# Designing a minibinder for the hydrogenase chaperone HybE

The target is the [NiFe]-hydrogenase assembly chaperone HybE from Thiotrichaceae.

Target sequence: MPNEPRVALLVDYFQRIAETQMRDVPILNPQLHVQAIDFQPLADQTWLGVLLTPWFMNLIWLTQVQEAFQLGESRDLQLDSGTYSLQLNYADGIGSFYSASLFSPVLQFTDQATAVLVGEQVLQQLLTPSHNSAAQTSAAKSAKLSRRDFLRGQFS

Starting binder sequence: MSEEIKELYEKGKEILKEEGLEAVLELFEEKLERSKDSPDIAHLIQFIQNFINYYIYEQENSQ

The two are predicted to dock like this:
């Protein structure tokens, strides 16, 4: 059942960006290629997954309703681990969607398989209630409960 | 958002209007090179990608 047509179109779009507007950019990881990771349906008929490119790894939320794209708009996504602010975005062929950075850039990953494993683990953690992970972030590091900080720096 | 990203947004819009996308991409590449060790590099990368997506969106919706 995990077949969402927009996933392949999203990959095609970012592959085109990698070959055009982002070609030769100094922060690209040449060991990586565009790949969708573990896209799966949520209860509200939307889809959540991870997109890996040579310059970012992002959480991607594919909603059911198309919206006019405006820079800077965001929406909160409520997951079992917490609430996360995602930015409105656009890709040719699929229309609007939401995204948040997990890693930008992605130079620390030595190969595709390692990057994919990390994306799988991050997504699993986001979909798991956080009460079992209370010690996971090193309780002494940051006592704030901001899920935005979690997405920004916890895995880099 | 940092002040550097806000300035980049306004400058990018101005250059896009006056000189086109390729000039904006040159600005972005220069800024990325200067900022690769900055704590704000993640926001910069995301902003640049969002700007490219916005340009493509505008091209599809101006026809």
């Amino acid at each position: 059942m995990p077949n969402e047509p927009r996933v392949a179109l999203l990959v095609d779009y970012f592959q085109r960006i990698a070959e055009t507007q982002m070609r030769d950019v100094p922060i690209l990881n040449p060991q990586l290629h565009v790949q969708a990771i573990d896209f799966q349906p949520l209860a509200d008929q939307t889809w959540l997954g991870v997109l890996l490119t040579p310059w970012f790894m992002n959480l991607i939320w594919l909603t059911q309703v198309q919206e006019a794209f405006q820079l800077g708009e965001s929406r909160d996504l409520q997951l079992d681990s917490g609430t996360y602010s995602l930015q409105l975005n656009y890709a040719d062929g699929i229309g609007s969607f939401y995204s948040a950075s997990l890693f930008s850039p992605v130079l620390q990953f030595t190969d595709q398989a390692t990057a994919v494993l990390v994306g799988e683990q991050v997504l699993q953690q986001l979909l798991t209630p956080s009460h079992n992970s209370a010690a996971q972030t090193s309780a002494a590091k940051s006592a704030k409960l901001s899920r935005r900080d979690f997405l920004r720096g916890q895995f880099s | 958002m940092s002040e550097e990203i806000k300035e980049l947004y306004e400058k990018g819009k101005e250059i896009l209007k006056e000189e086109g996308l390729e000039a904006v991409l040159e600005l972005f590449e220069e800024k990325l090179e200067r900022s690769k060790d900055s704590p704000d590099i993640a926001h910069l990368i995301q902003f640049i990608q969002n700007f490219i997506n916005y340009y493509i969106y505008e091209q599809e919706n101006s026809q």

All structures and binding outcomes here are computed predictions, and none has been checked by experiment.

## The face of helix 3 and its neighbors

Would a binder carrying Q46N and N53G bind less well than the running best, which for now is the starting design? Yes, it is predicted to bind much less well, and both substitutions are dropped. On the binder's helix 3, Q46 hydrogen-bonds to target N58 and S104, while N53 bonds to target Y13, N89 and the backbone of Y90. The variant docks differently and keeps only the bond to N58 from that set. Losing so many polar anchors probably matters, though this trial cannot divide the blame.

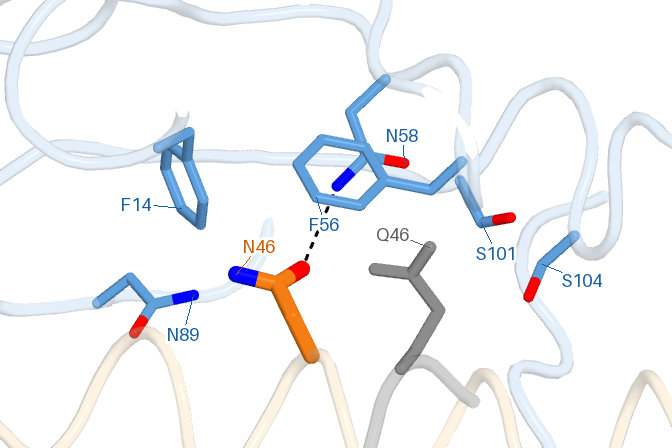
Q46N near target F56, N58, S101 and S104, with the old side chain in gray, the new one in orange and target residues in blue. Each close-up shows one of several predicted models, with close polar atoms joined by dashes; the discussion ignores those that don't recur across predictions.

In what direction, if any, would E29M, I45A and Y57P move binding? Steeply downward, by prediction, so the starting design stays. Binder I45 lies against target I27, W55, S104 and P105, and binder Y57 against target F69 and Y90. Alanine offers far less nonpolar surface, and proline tends to disrupt a helix. The binder adopts another pose, in which position 29 on helix 2 leaves target P26 for R147, F150 and L151.

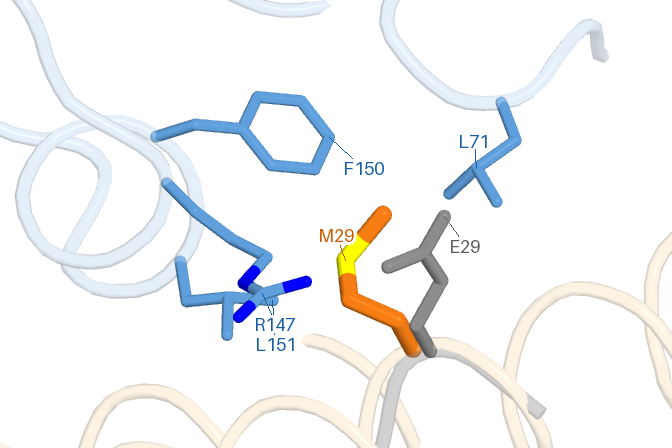
E29M with target R147, F150 and L151, the two binders superimposed.

Say we engineer L32F and Q46M into the binder: gain, loss, or no real change? A large predicted loss, and neither is kept. L32 on helix 2 originally touches target I27, and methionine at 46 cannot reproduce the hydrogen bonds of glutamine's amide. No reliable docked arrangement emerges, so the new contacts are unknown.

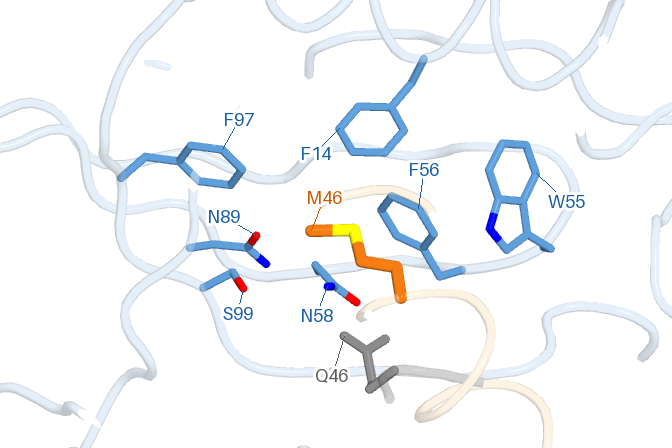
Q46M near target F14, W55, F56 and N58.

Would the variant with L44F and Q46M bind less well than the running best? Yes, far less well in the model, and it is set aside. Binder position 44 has no consistent contact with either side chain. In a changed pose, M46 rests on target F14 and F56 and gives up the bonds to N58 and S104. Every variant altering Q46 has fared badly, which suggests that its length and amide both matter, although it is never changed alone.

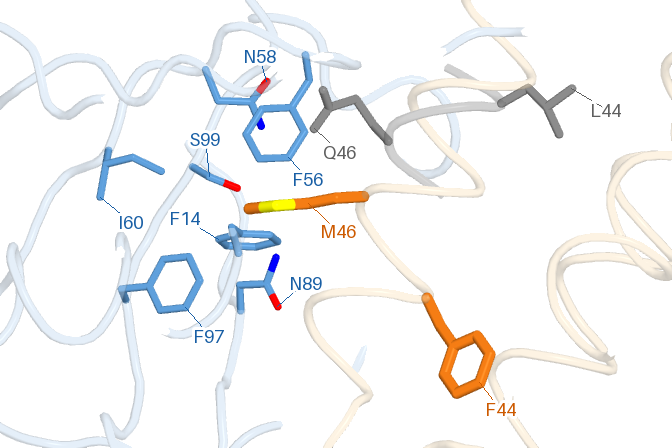
Q46M and L44F near target F14, F56 and N58.

Which way, if any, would N53G alone move binding? Sharply downward in the prediction, so asparagine stays. Glycine removes the side chain that bonds to target Y13, N89 and Y90, and it also favors a helix poorly. The binder relocates, leaving position 53 just grazing target S104 and P105. This substitution would have been enough to account for the first trial's loss.

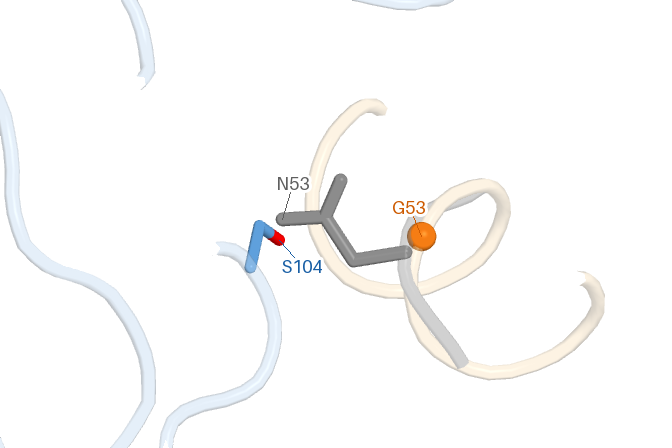
N53G with target S104, the two binders superimposed.

Say we introduce I41L, A42V and I52M: gain, loss, or no real change? A heavy computed loss, and all three are discarded. On helix 3, I41 touches target P105, A42 touches target S104, and I52 sits against target I17, Q21 and M22. The replacements remain nonpolar, yet the model cannot place the binder with confidence. Side-chain shape may matter at these sites, but no single culprit can be named.

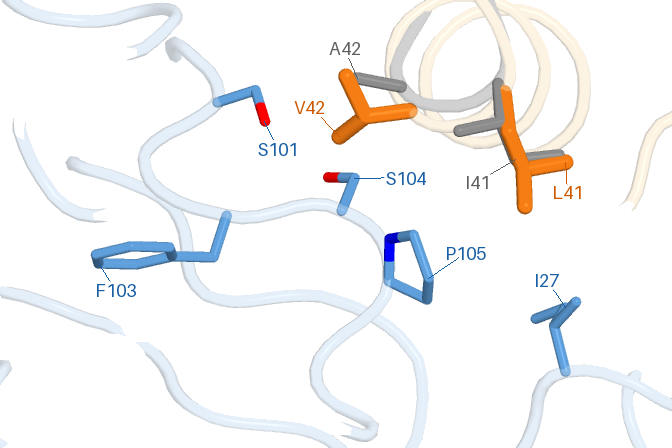
A42V and I41L, overlaid near target S101, S104 and P105.

## The edge of helix 2 and the middle of helix 3

Would the E33L variant bind less well than the running best? Yes, the predicted drop is large, and E33 remains. This helix 2 glutamate only brushes target P26, while the leucine, in a different pose, brushes target L71. Such faint contacts do not explain the size of the effect.

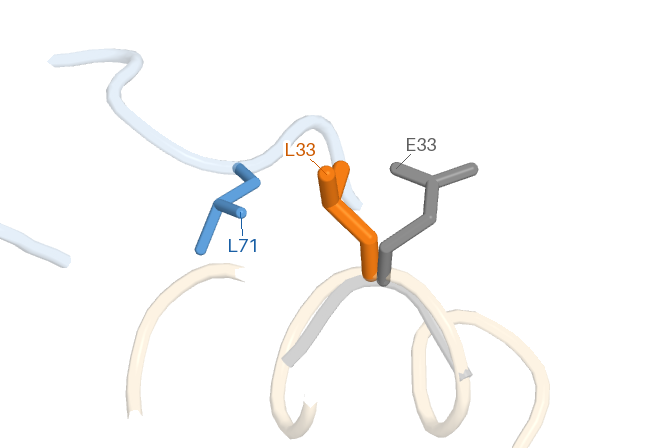
E33L with target L71, the two binders superimposed.

In what direction, if any, would N53R move binding? Far downward, according to the model, so it is not adopted. Arginine can donate hydrogen bonds, but it is much longer than asparagine and carries a charge. The binder docks elsewhere, with R53 against target S104. The site among target Y13, N89 and Y90 seems to need a compact polar group.

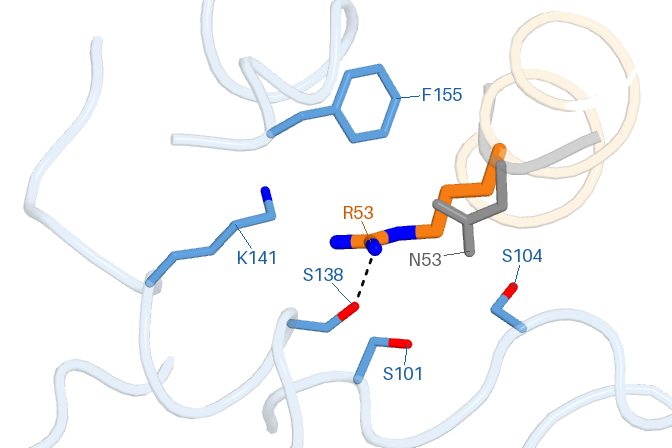
N53R with target S101, S104 and K141, the two binders superimposed.

Suppose we build in I45G, F51I and E60Q: gain, loss, or no real change? A large predicted loss, and none goes forward. Binder F51 has only a marginal contact with target L71, and E60Q removes a negative charge near target D92, which should be harmless in principle. Stripping I45 of the side chain that covers target I27, W55 and P105 is the likelier cause, but no dependable pose is found to support that reading.

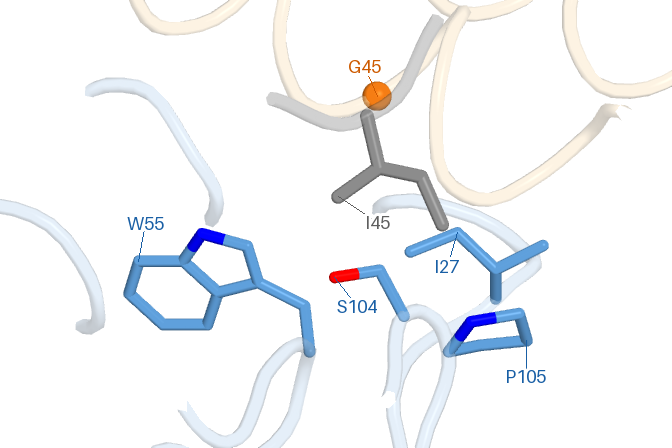
I45G, overlaid near target I27, W55, S104 and P105.

Would the variant with I45T and Q49E bind less well than the running best? Yes, it is expected to be far weaker and is dropped. Binder Q49 lies against target F14, W55 and F56 and hydrogen-bonds to W55. Glutamate would bring a charge into that aromatic patch, while threonine would make position 45 smaller and more polar. The modelled binder leaves this arrangement, with T45 bonding to target N89 and E49 meeting target F150.

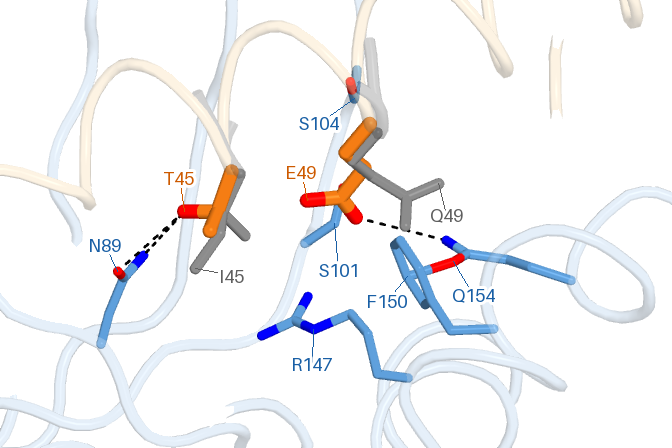
Q49E and I45T with target N89, R147 and F150, the two binders superimposed.

Which way, if any, would N53M move binding? Strongly downward in the calculation, leaving the starting design in place. Methionine stays in the same site and contacts target Y13, F14, N89 and F97, but makes none of asparagine's hydrogen bonds. The binder's E29 and Y54 also lose their contacts with target P26 and L71. Together with glycine and arginine, this suggests that position 53 needs precisely placed hydrogen bonds, for which packing is a poor substitute.

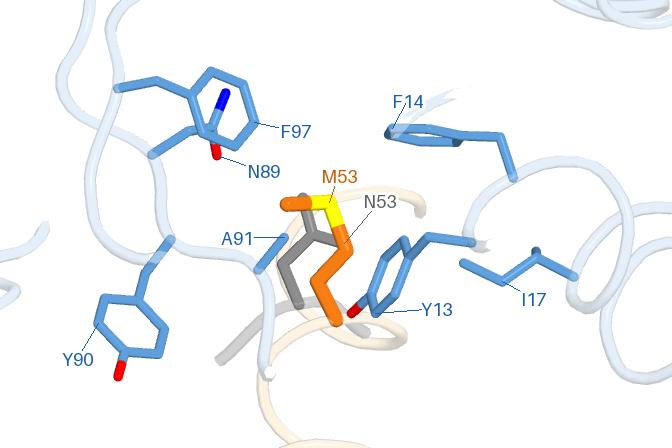
N53M among target Y13, F14, N89, Y90 and F97.

Say we engineer N50R into the binder: gain, loss, or no real change? A predicted gain, and this variant becomes the running best. N50 on helix 3 hydrogen-bonds to target Q87 and N89, whereas arginine lays its long side chain against both. On helix 2, L32 picks up target V25 and P26 as E29 loosens from P26. Broader packing may outweigh the lost bonds, so these two asparagines, one helical turn apart, seem to have quite different requirements.

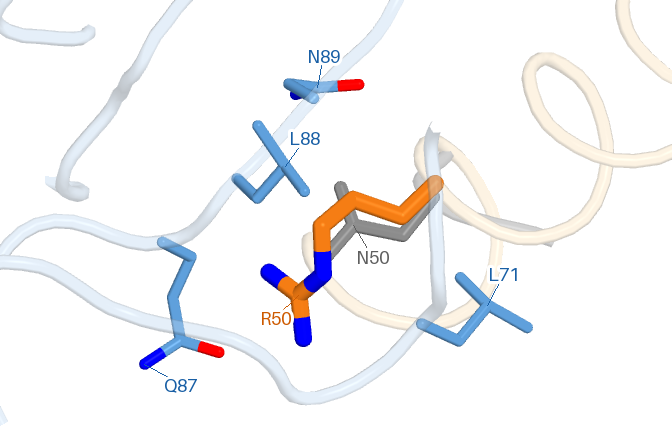
N50R beside target L71, Q87, L88 and N89.

## The ends of the helices

Would adding L21I and E60K make binding weaker than in the running best? No, it is predicted to be stronger, and both join N50R. Near the end of helix 3, E60 hydrogen-bonds to target Y90 but sits close to the like-charged D92. Lysine gives up that bond and forms a salt bridge with D92. Binder position 21, on helix 2, goes from grazing target Q21 to having no stable contact. The charge reversal is the more plausible source of the gain, though it is not tested alone.

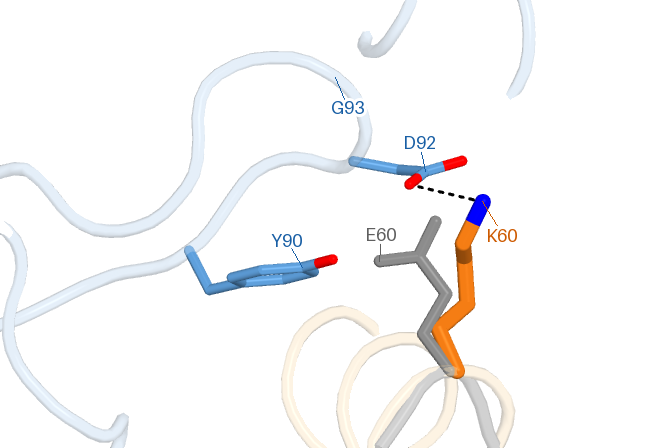
E60K near target Y90, D92 and G93.

In what direction, if any, would Y9N, A42S and N53G move binding? Downward in the model, so the running best is unchanged. On helix 1, binder position 9 loses most of its contact with target L71, while S42 touches target S104 as alanine did. G53 again forfeits its hydrogen bonds, and binder Q49 loses its hold on target W55. New contacts from binder I48, I52 and I56 apparently do not compensate. The loss is milder than in earlier N53G trials, perhaps because the surrounding design differs.

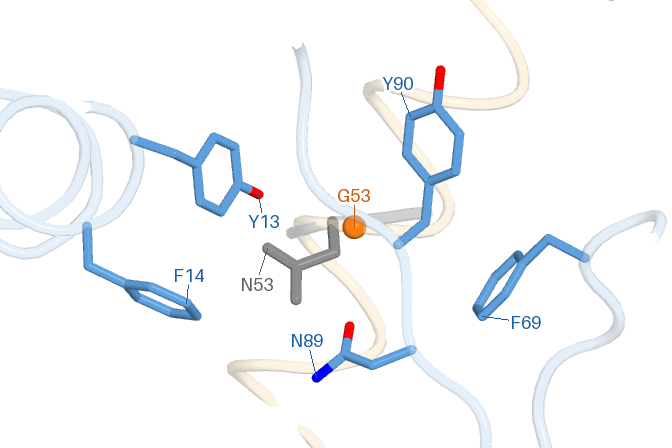
N53G near target Y13, F69, N89 and Y90.

Say we put in I45R and K60F: gain, loss, or no real change? A large predicted loss, and both are left behind. Arginine brings a bulky charged group to the binder position facing target I27 and P105, and phenylalanine cannot keep the salt bridge to target D92. Either could hurt, and the variant yields no trustworthy pose.

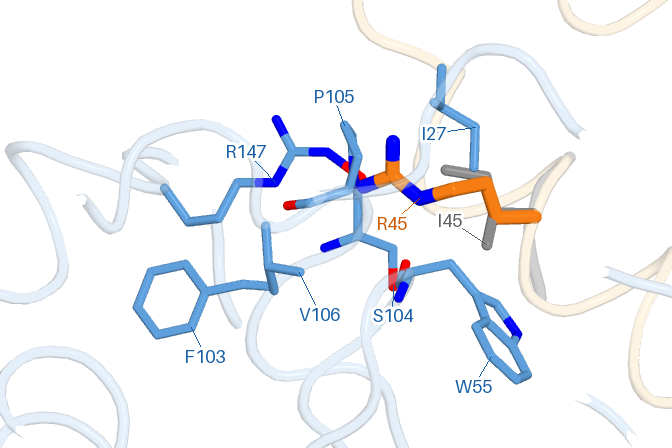
I45R, overlaid near target I27, W55, S104 and P105.

## Around the target's P26 loop

Would the variant with E29F, A42S and Q49T bind less well than the running best? No, it is predicted to bind better, and all three are carried forward. Binder E29 scarcely reaches target D24 and P26, whereas the phenylalanine ring spreads across M22, D24, V25 and P26, a largely nonpolar stretch. S42 adds a hydrogen bond to target S101. The smaller, uncharged T49 preserves the bond to target W55 and the contacts with F14 and F56. Binder I48, R50 and I52 also gain contacts, so the credit belongs to the set.

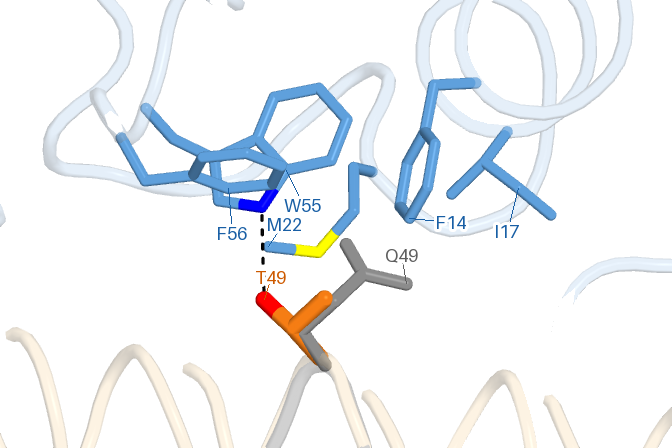
Q49T among target F14, I17, M22, W55 and F56.

Which way, if any, would K36D and I45K move binding? A long way downward, by prediction, and neither is kept. K36, in the binder loop before helix 3, rests on target P26 and I27, a contact the shorter aspartate does not maintain. K45 touches target I27 and W55 but loses S104 and P105. The pose slips, and binder L25 and F29 lose contacts too. This fits a preference for a nonpolar residue at 45, though K36D may share the blame.

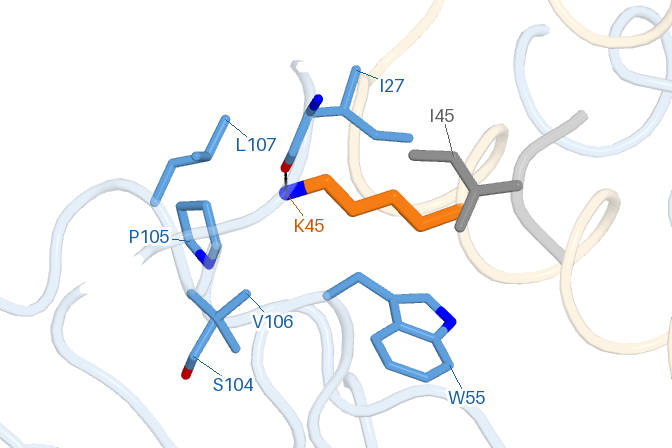
I45K near target I27, W55, S104 and P105.

Say we engineer E33V into the binder: gain, loss, or no real change? A predicted loss, so glutamate stays. In the running best, E33 lies against target P26, which valine hardly reaches. Binder L32 and F29 lose P26 as well, while binder Y57 gains target A68. Since leucine also fared poorly here, a flexible polar side chain may suit this edge of the interface better than a branched nonpolar one.

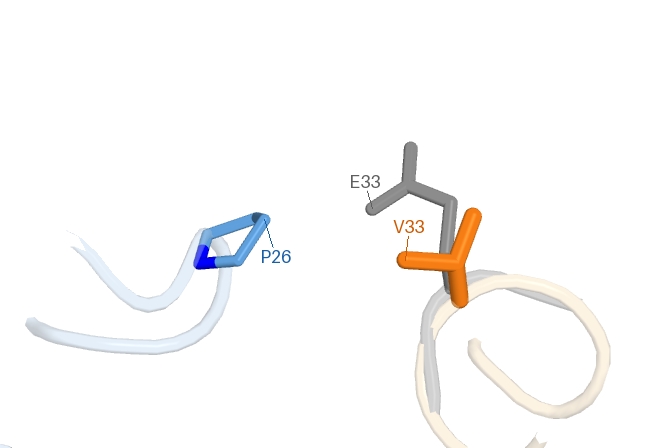
E33V beside target P26.

## The whole interface

The best design overall carries L21I, E29F, A42S, Q49T, N50R and E60K. It has a confidently modelled interface and is predicted to bind far better than the starting design.

Final binder sequence: MSEEIKELYEKGKEILKEEGIEAVLELFFEKLERSKDSPDISHLIQFITRFINYYIYEQKNSQ

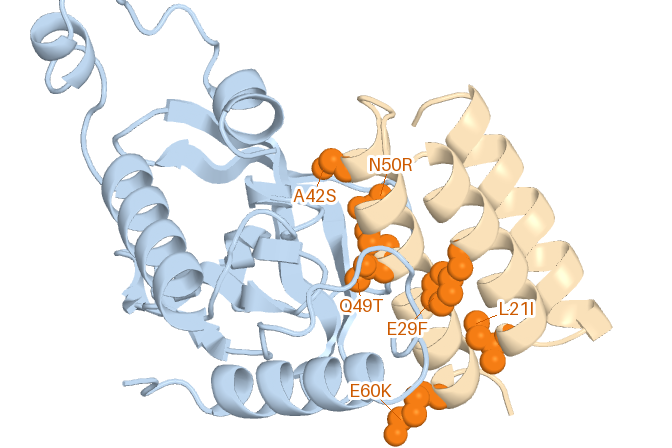
The final complex, with the target in pale blue, the binder in pale orange and the side chains that differ from the start as orange spheres.

## What HybE wants from a binder

The predictions favor a helix 3 that combines well-placed polar groups with nonpolar packing. The firmest requirement is asparagine at binder position 53, bonding to target Y13, N89 and the Y90 backbone. Glutamine at 46, bonding to target N58 and S104, and isoleucine at 45, covering target I27 and P105, also appear important, although both were changed only in combinations. Binder I52, Y54 and Y57 extend the packing to target M22, L71 and F69.

Around that core, the models favor arginine at 50, against target Q87 and N89. With evidence from grouped substitutions only, they also favor lysine at 60 opposite target D92, phenylalanine at 29 over the target's M22 to P26 loop, and small hydroxyl side chains at 42 and 49 for target S101 and W55.

They argue against glycine, arginine or methionine at 53, against shrinking or charging position 45, against giving up the glutamine at 46, and against leucine or valine at 33, where even a peripheral substitution weakens predicted binding.